# Side-chain preferences of a minibinder against phosphate acetyltransferase

The target is a phosphate acetyltransferase from Alphaproteobacteria, or possibly one domain of it. Its site combines an exposed strand edge with neighbouring helices. The 69-residue minibinder pairs its first strand with that edge and lays two helices alongside.

Target sequence: MSTQEIMKYADIDVGFQFPGPTVPVSREMIAEFAAASFDHNPLHWDNEYMEKTRFAGGKQFEDVIGHGLMTYSLMTRAMTDWLWPDMGEHRRLETRFRKPIYPGDEITIQGEVVDKRETAKGKWLVCNITAKNQRGETVATGDGLAEVLA

Starting binder: MDFFRITIESKSKGSSVFRILYEIAKLLDKPPSPEIAEEFRKLFIDLMQAISNGDGHIEITFSDDDDDQ

The two are predicted to dock like this:
């Protein structure tokens, strides 16, 4: 990607793809995130609880699970890396969590511009963002909105 | 289907909420350590303050298979 020149709204095509990070998820990171966020829900640290507990529809998870805000933050990074500070600002992200993330998973983020809109309030990019695990399963999808300033 | 949804929206030009999330994401690239855990905690406090000050809005919506997690 060129770093010398700011892309302008007119230069961005629907279908433009941008990479996000690939991050290994460890049990230690899940536990540290829980402690830092003051989230004491045993879903994120207590293997015995997860083994004994049945959730809605009789579901049982294989292990403790990662935090939604972990994946959410990674999606934010994908949007921000190519927009901030000169081209635009990330304004909204709605993330739908499709599958749990387990210790040992590796999460890869990828994004795509799917629409461009001009309104009285500005120039906007609508982005679809996906999070996939190492098995190719989509664990989360995001609808992002960015304001283009250039 | 989805378990739940998180929506965050900046409420003003120059809102810090997505920049704080960006910094959190950069720490997820690093090996766990006491120093990284401390940085997470500071960023979460900043995030909560940004939401509390009205710089951003957070909404969490649960589905039929709501694990509330």
């Amino acid at each position: 990607m060129s770093t010398q020149e700011i892309m302008k709204y007119a230069d961005i095509d629907v279908g433009f793809q941008f990479p996000g990070p690939t991050v290994p998820v460890s049990r230690e990171m899940i536990a540290e995130f829980a402690a830092a966020s003051f989230d004491h829900n045993p879903l994120h640290w207590d293997n015995e609880y997860m083994e004994k507990t049945r959730f809605a529809g009789g579901k049982q998870f294989e292990d403790v699970i990662g935090h939604g805000l972990m994946t959410y933050s990674l999606m934010t990074r994908a949007m921000t890396d190519w927009l901030w500070p000169d081209m635009g600002e990330h304004r909204r992200l709605e993330t739908r969590f499709r599958k749990p993330i387990y210790p040992g998973d590796e999460i890869t983020i990828q994004g795509e511009v799917v629409d461009k809109r001009e309104t009285a309030k500005g120039k906007w990019l609508v982005c679809n963002i996906t999070a996939k695990n190492q098995r190719g399963e989509t664990v989360a999808t995001g609808d992002g909105l960015a304001e283009v300033l250039a | 289907m989805d378990f739940f949804r998180i929506t965050i929206e900046s409420k003003s030009k120059g809102s810090s909420v997505f920049r704080i999330l960006y910094e959190i994401a950069k720490l997820l690239d690093k090996p766990p350590s006491p120093e990284i855990a401390e940085e997470f905690r500071k960023l979460f406090i900043d995030l909560m303050q940004a939401i509390s000050n009205g710089d951003g809005h957070i909404e969490i919506t649960f589905s039929d298979d709501d694990d509330d997690q």

All structures and binding changes described here are computational predictions, not experimental observations. Each mutant is made from and compared with the parent, the best design so far, and its edits are kept only if predicted binding improves. Residues belong to the binder unless marked as the target's.

## The strand edge and adjoining helices

Carrying F3H/S10D/L27I, the binder is predicted to bind like the parent. H3 gives up the hold of F3 on target residues 97–100, D10 keeps the backbone pairing with target R91, and position 27 still has no steady contact. New contacts, including F18 with target Y72, may offset the loss.

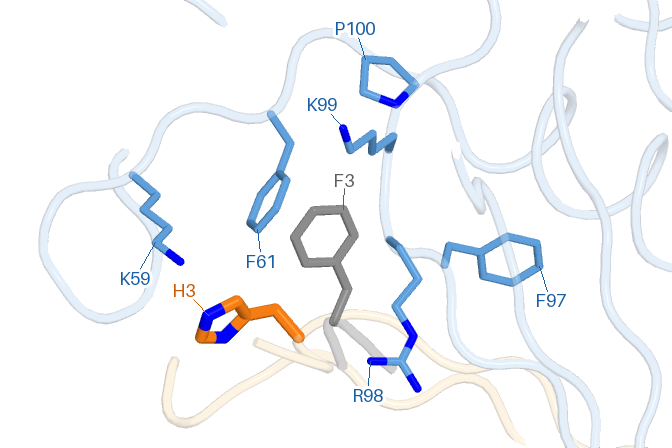
F3H beside target F97, R98, K99 and P100, with the old side chain gray, the new one orange and target residues blue. Each close-up shows one of several predicted models, with close polar atoms joined by dashes; the text goes by what most predictions agree on, which may be fewer bonds.

In the model, it seems that P32G/R41V/D66T binds about as strongly as the parent. G32 loses the proline's contact with target E28, V41 meets target A36 as arginine did, and T66 stays free, suggesting some tolerance at these positions.

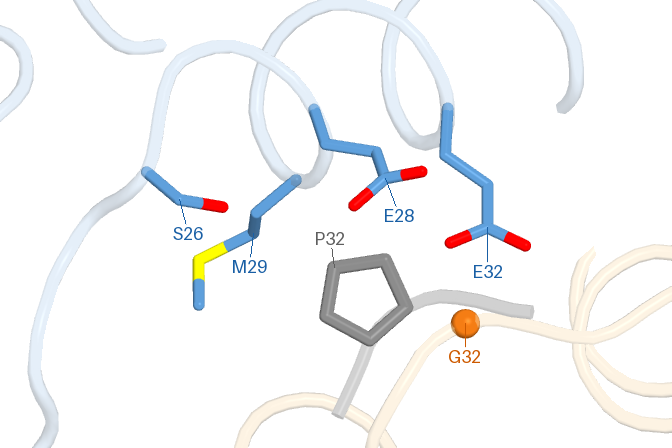
P32G near target E28, M29 and E32.

The F3G/F18S/D29Y mutant probably binds worse, according to the prediction. G3 loses its contacts, and S18 replaces a ring lying against target T76 and residues 90–93 with a hydrogen bond to target H90. Y29 trades the salt bridge to target R77 for packing. Losing both phenylalanines plausibly outweighs the gains.

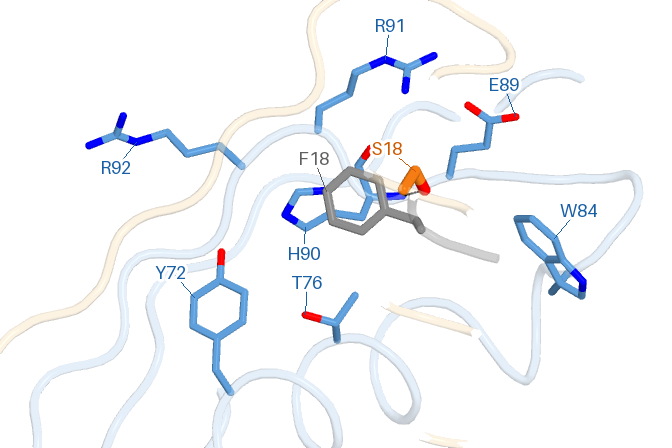
F18S among target T76, H90, R91 and R92.

Consider D2Y/I8D/D29F: predicted affinity falls relative to the parent. The strand appears to slip, with Y2 replacing F3 opposite target F97 and D8 pairing with target R91 instead of target L93. Aspartate may be unsuited to the spot isoleucine filled against target Y72. F29 reaches target P21, V23 and L74 but forfeits the salt bridge.

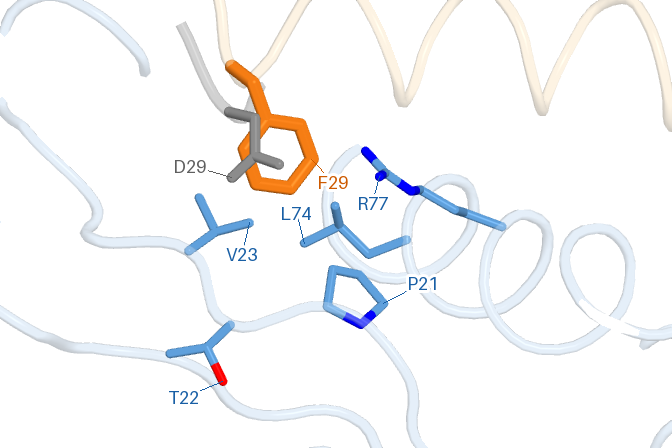
D29F beside target P21, V23, L74 and R77.

Carrying F18L/I24L/R41E, the binder is expected to bind worse than the parent. L18 retains only target H90 and R91, L24 withdraws from target F33, and E41 still meets target A36. Both leucines preserve hydrophobicity, so shape may matter too.

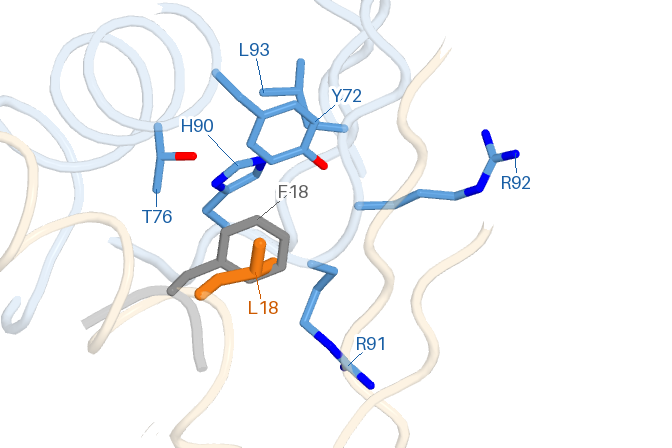
F18L among target T76, H90, R91 and L93.

## The helical face and its borders

It seems from the prediction that A25P/F44I/Q69M binds far less strongly than the parent. The model cannot place this mutant reliably, so its contacts are unknown. In the parent, A25 sits against target S73, L74 and R77, and F44 against target F33, A36 and S37. Proline, lacking a backbone amide hydrogen, may disrupt the first helix.

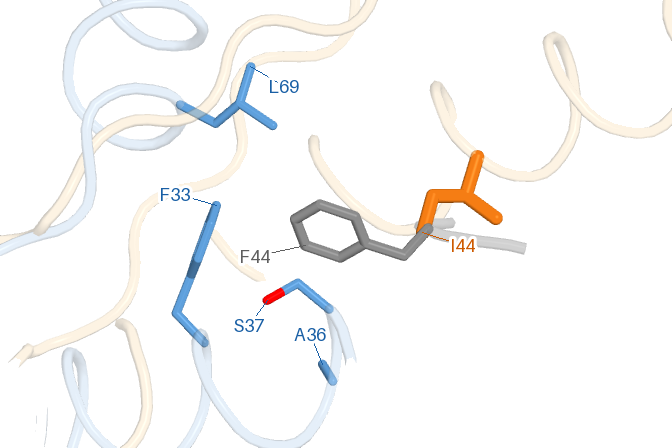
F44I, overlaid on the parent's placement, near target F33, A36 and S37.

The E9L/F40L/F44K mutant probably binds far worse, as modelled. L9 loses the salt bridge to target R92, while L40 keeps its neighbours. K44 leaves target F33 and pairs with target D39, a new salt bridge that apparently cannot repay the combined losses.

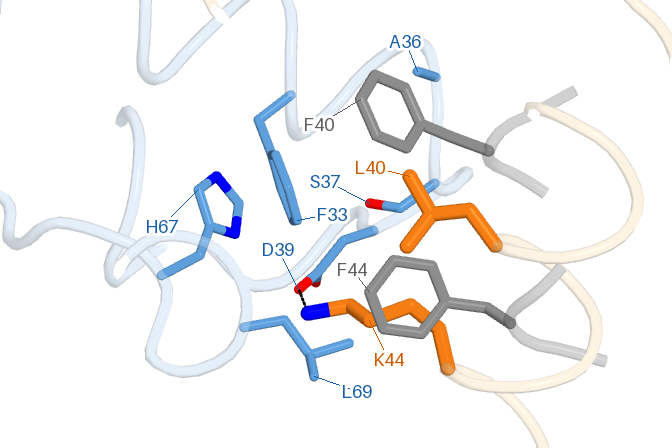
F44K and F40L near target F33, S37 and D39, with the parent overlaid on the mutant's placement.

Consider I8W/L27I/R41Q, for which computed affinity is lower than the parent's. W8 retains its contacts with target Y72 and L93, but I6 and T7 lose contact with target G68 and R92 respectively, perhaps because the bulky ring nudges the strand. Q41 loosens from target A36, and I27 only grazes target M29.

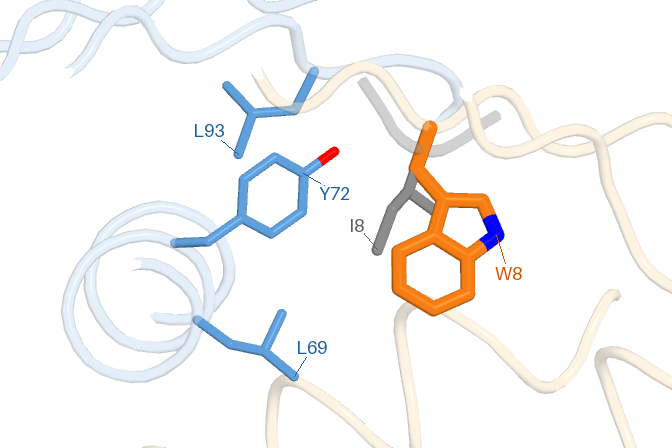
I8W beside target L69, Y72 and L93.

Carrying R19F/L27Y/L28G, the binder is predicted to bind worse. F19 still meets target W84, and Y27 makes no lasting contact. The likeliest cause is G28, which vacates the hydrophobic patch that leucine covered, formed by target M29, F33, M70 and L74.

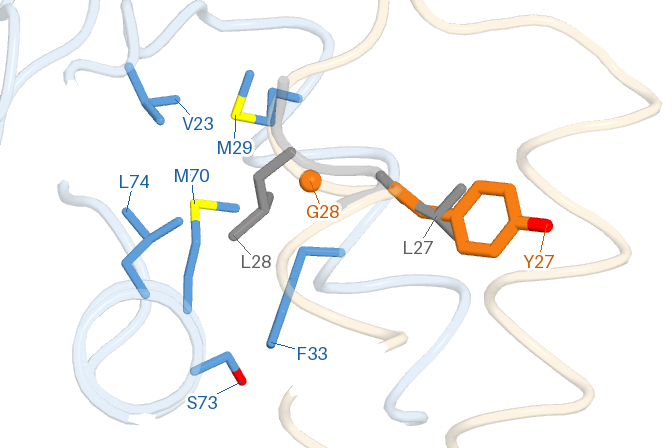
L28G and L27Y with target M29, F33, M70 and L74.

It seems that S10H/D29E/D67S binds less strongly than the parent in the model. H10 keeps the backbone pairing with target R91, E29 keeps the salt bridge to target R77, and S67 brushes target A56. The contacts do not explain the decline.

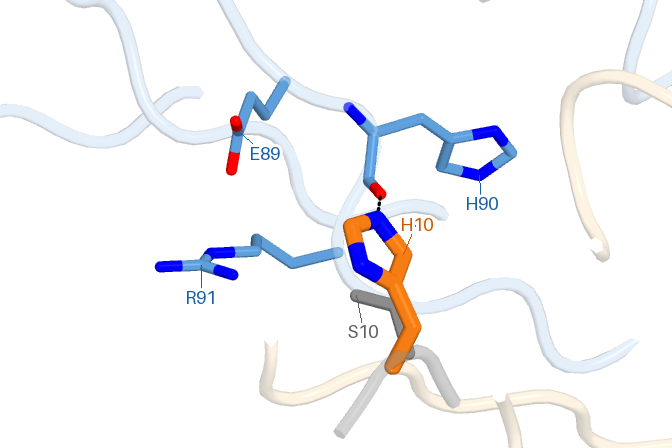
S10H beside target E89, H90 and R91.

The I24Q/L28A/F44W mutant probably binds worse, by computation. All three original side chains touch target F33, and none of the replacements does, although W44 reaches target F38 and L69. Nonpolar cover over target F33 therefore appears valuable.

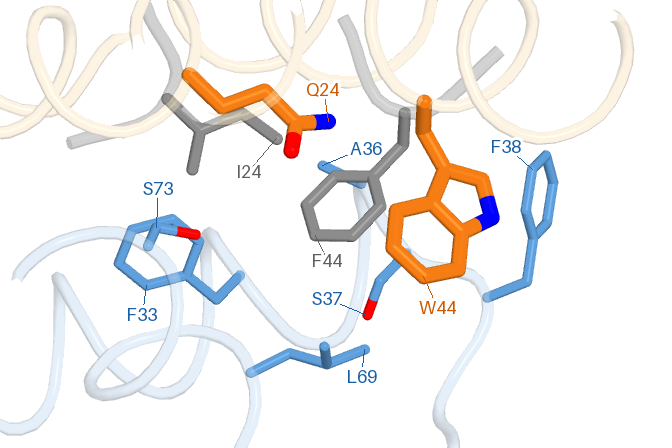
F44W and I24Q near target F33, F38, L69 and S73.

## The first helix and its neighbours

Consider K13D/F18A/D67N: relative to the parent, predicted affinity is lowered. Reversing the charge at position 13 removes the salt bridge to target E147, A18 reaches only target H90, and N67 stays free. The result again fits a preference for a large ring at position 18, without isolating it.

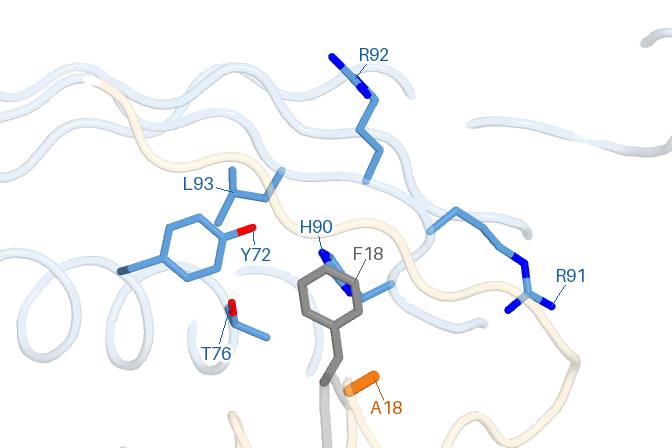
F18A among target T76, H90, R91 and L93.

Carrying F3R/L21P/D65A, the binder is expected to bind far worse. No dependable bound arrangement emerges. Proline replaces a leucine that rested on target Y72 and T76 and may break the helix, while arginine replaces the ring beside target P100.

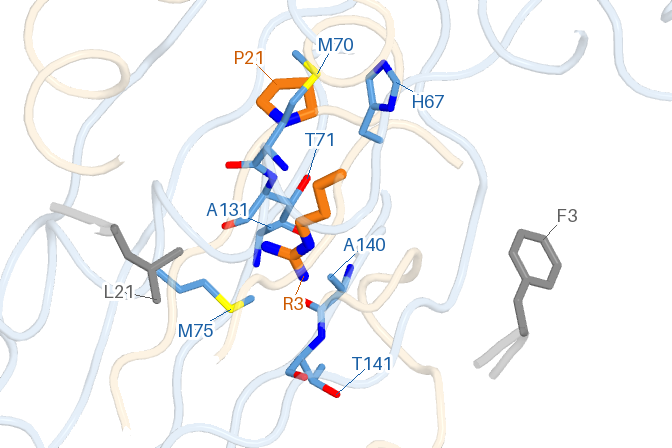
F3R and L21P, overlaid on the parent's placement, with target H67, M70, T71 and M75.

It seems, computationally, that A25N/D66M/D68N binds less strongly than the parent. N25 adds hydrogen bonds to target S73 and R77, and M66 finds target F55 and F61. However, I24 loses target S73, and L28 loses target F33 and L74. Asparagine may wedge the helix away from a surface that alanine approached closely.

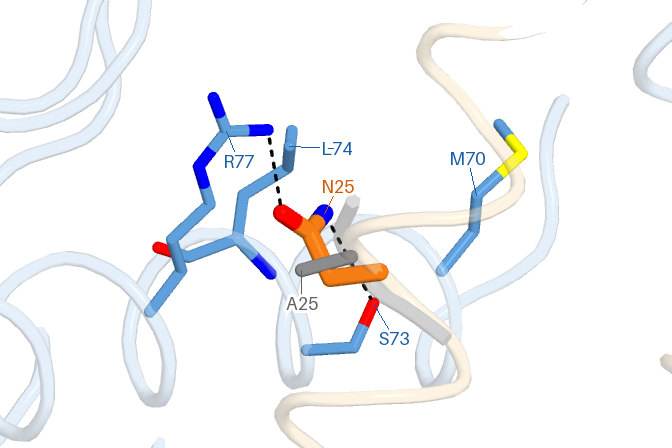
A25N beside target S73, L74 and R77.

The F4M/A25G/K26I mutant probably binds better, as predicted, and becomes the parent. M4 preserves the backbone pairing and packing with target F97. G25 exchanges alanine's packing for a backbone hydrogen bond to target R77, against which I26 now rests where lysine only skimmed it. F3 also gains packing with target F97, and D29 with target V23. Glycine may let the helix settle closer, though no edit can be credited alone.

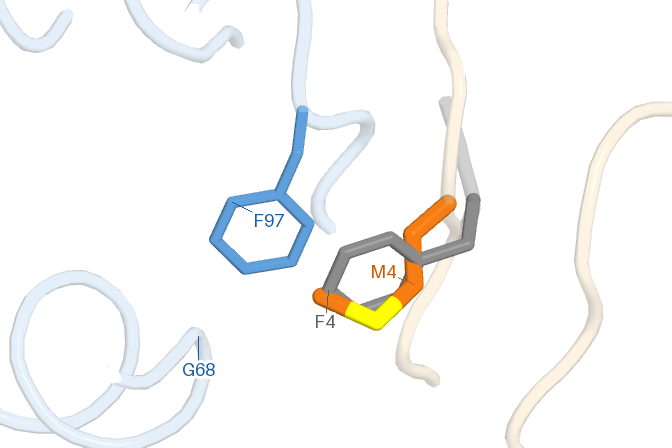
F4M beside target G68 and F97.

Consider L21V/Y22K/D66E: predicted affinity falls far below the new parent's, and the binder cannot be placed with confidence. In the parent, Y22 lies along target R77 and T80 and hydrogen-bonds to target D81. Lysine would bring positive charge near that arginine, while V21 is shorter than leucine and less suited to a helix.

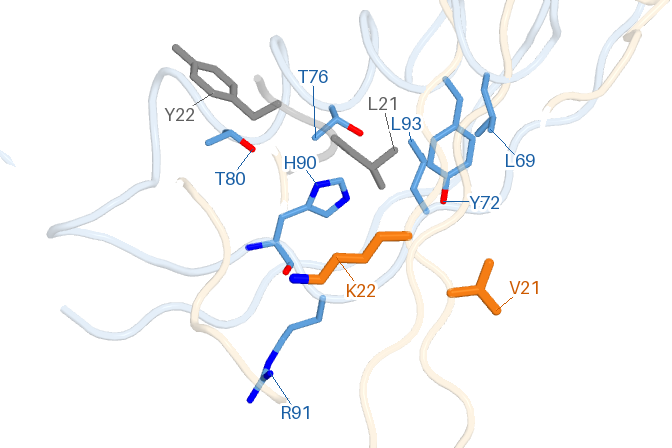
Y22K and L21V, overlaid on the parent's placement, near target Y72, T76 and T80.

## The paired strand and both helices

Carrying M1S/S10A/A37L, the binder is predicted to bind better and becomes the parent. Where A37 met only target E32, L37 also covers target A35 and A36, a plausible nonpolar gain. A10 trades serine's additional hydrogen bonds for packing against target R91 and keeps the backbone pairing. S1, like methionine, hardly engages the target. The individual contributions remain unresolved.

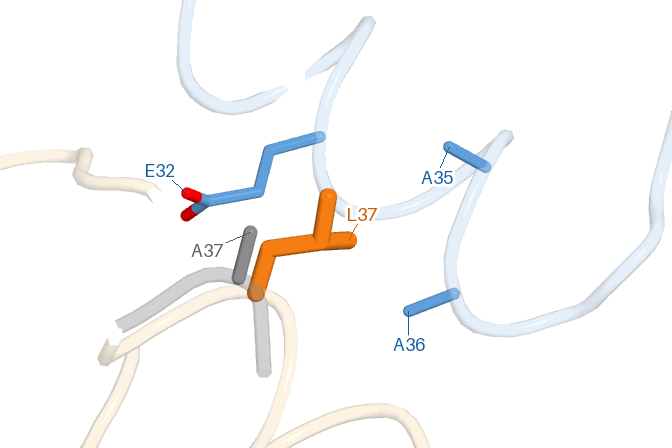
A37L beside target E32, A35 and A36.

In the model, it seems that I8D/E9D/I26T binds far less strongly than the parent. T26 still meets target R77, but the binder shifts: D8 leaves target Y72 and L93 for a salt bridge with target K121, D9 loses target R92, and F3 unpairs from target F97. Aspartate at position 8 again accompanies a displaced strand, consistent with its charge and low strand propensity.

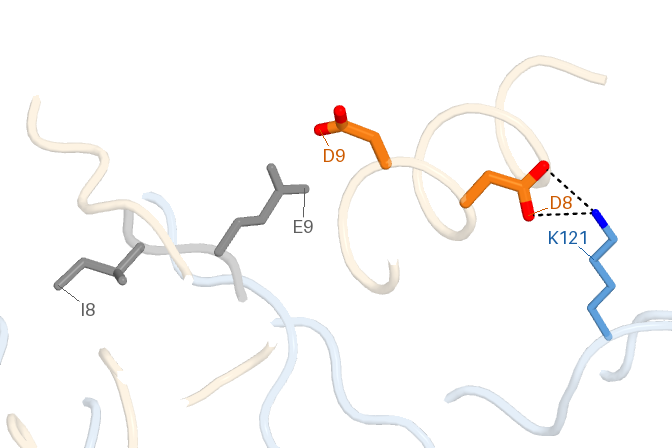
I8D and E9D with target K121, the parent overlaid on the mutant's placement.

The S1E/L28F/F44Q mutant probably binds far worse, according to the model. E1 remains peripheral. F28 keeps target M29, M70 and L74 but loses target F33, as does the polar Q44. Uncovering that ring is again a likely cost.

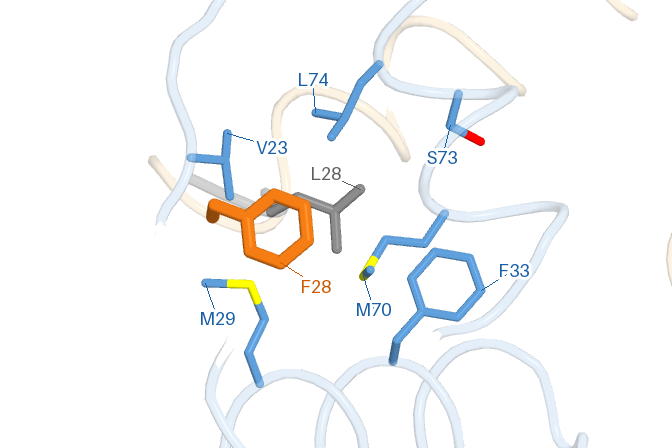
L28F among target M29, F33, M70 and L74.

## The interface as a whole

The best design combines F4M/A25G/K26I with M1S/S10A/A37L. It is predicted to bind far better than the starting binder, with a confidently modelled interface.

Final binder: SDFMRITIEAKSKGSSVFRILYEIGILLDKPPSPEILEEFRKLFIDLMQAISNGDGHIEITFSDDDDDQ

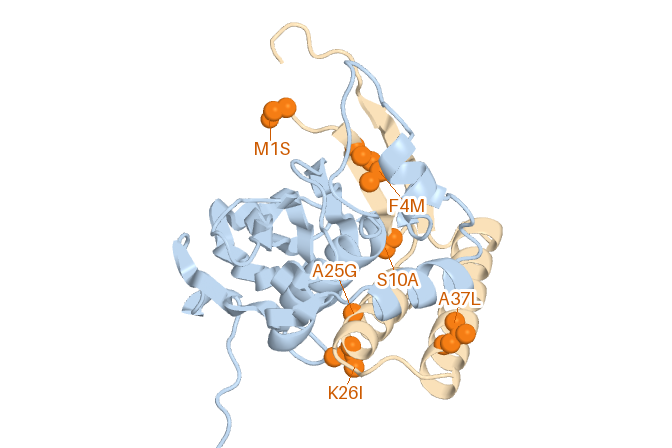
The final complex, with the target pale blue, the binder pale orange and side chains that differ from the start as orange spheres.

Because edits come in groups, preferences at single positions are inferences. Along the strand, the predictions favor unbroken backbone pairing with target residues 91–97, nonpolar I6 and I8 against target Y72, E9 opposite target R92, and a small residue at position 10. In the first helix, they favor aromatic F18 and Y22, leucine at 21, glycine at 25 beside isoleucine at 26, and D29 paired with target R77. Around target F33 and A36, they favor a fitted hydrophobic cover of I24, L28, L37, F40 and F44.

The predictions disfavor proline in the first helix, aspartate or tryptophan at position 8, smaller side chains at 18 and 28, a larger one at 25, and polar replacements for F44. Above all, they favor keeping well-fitted nonpolar packing over trading it for a new hydrogen bond or salt bridge.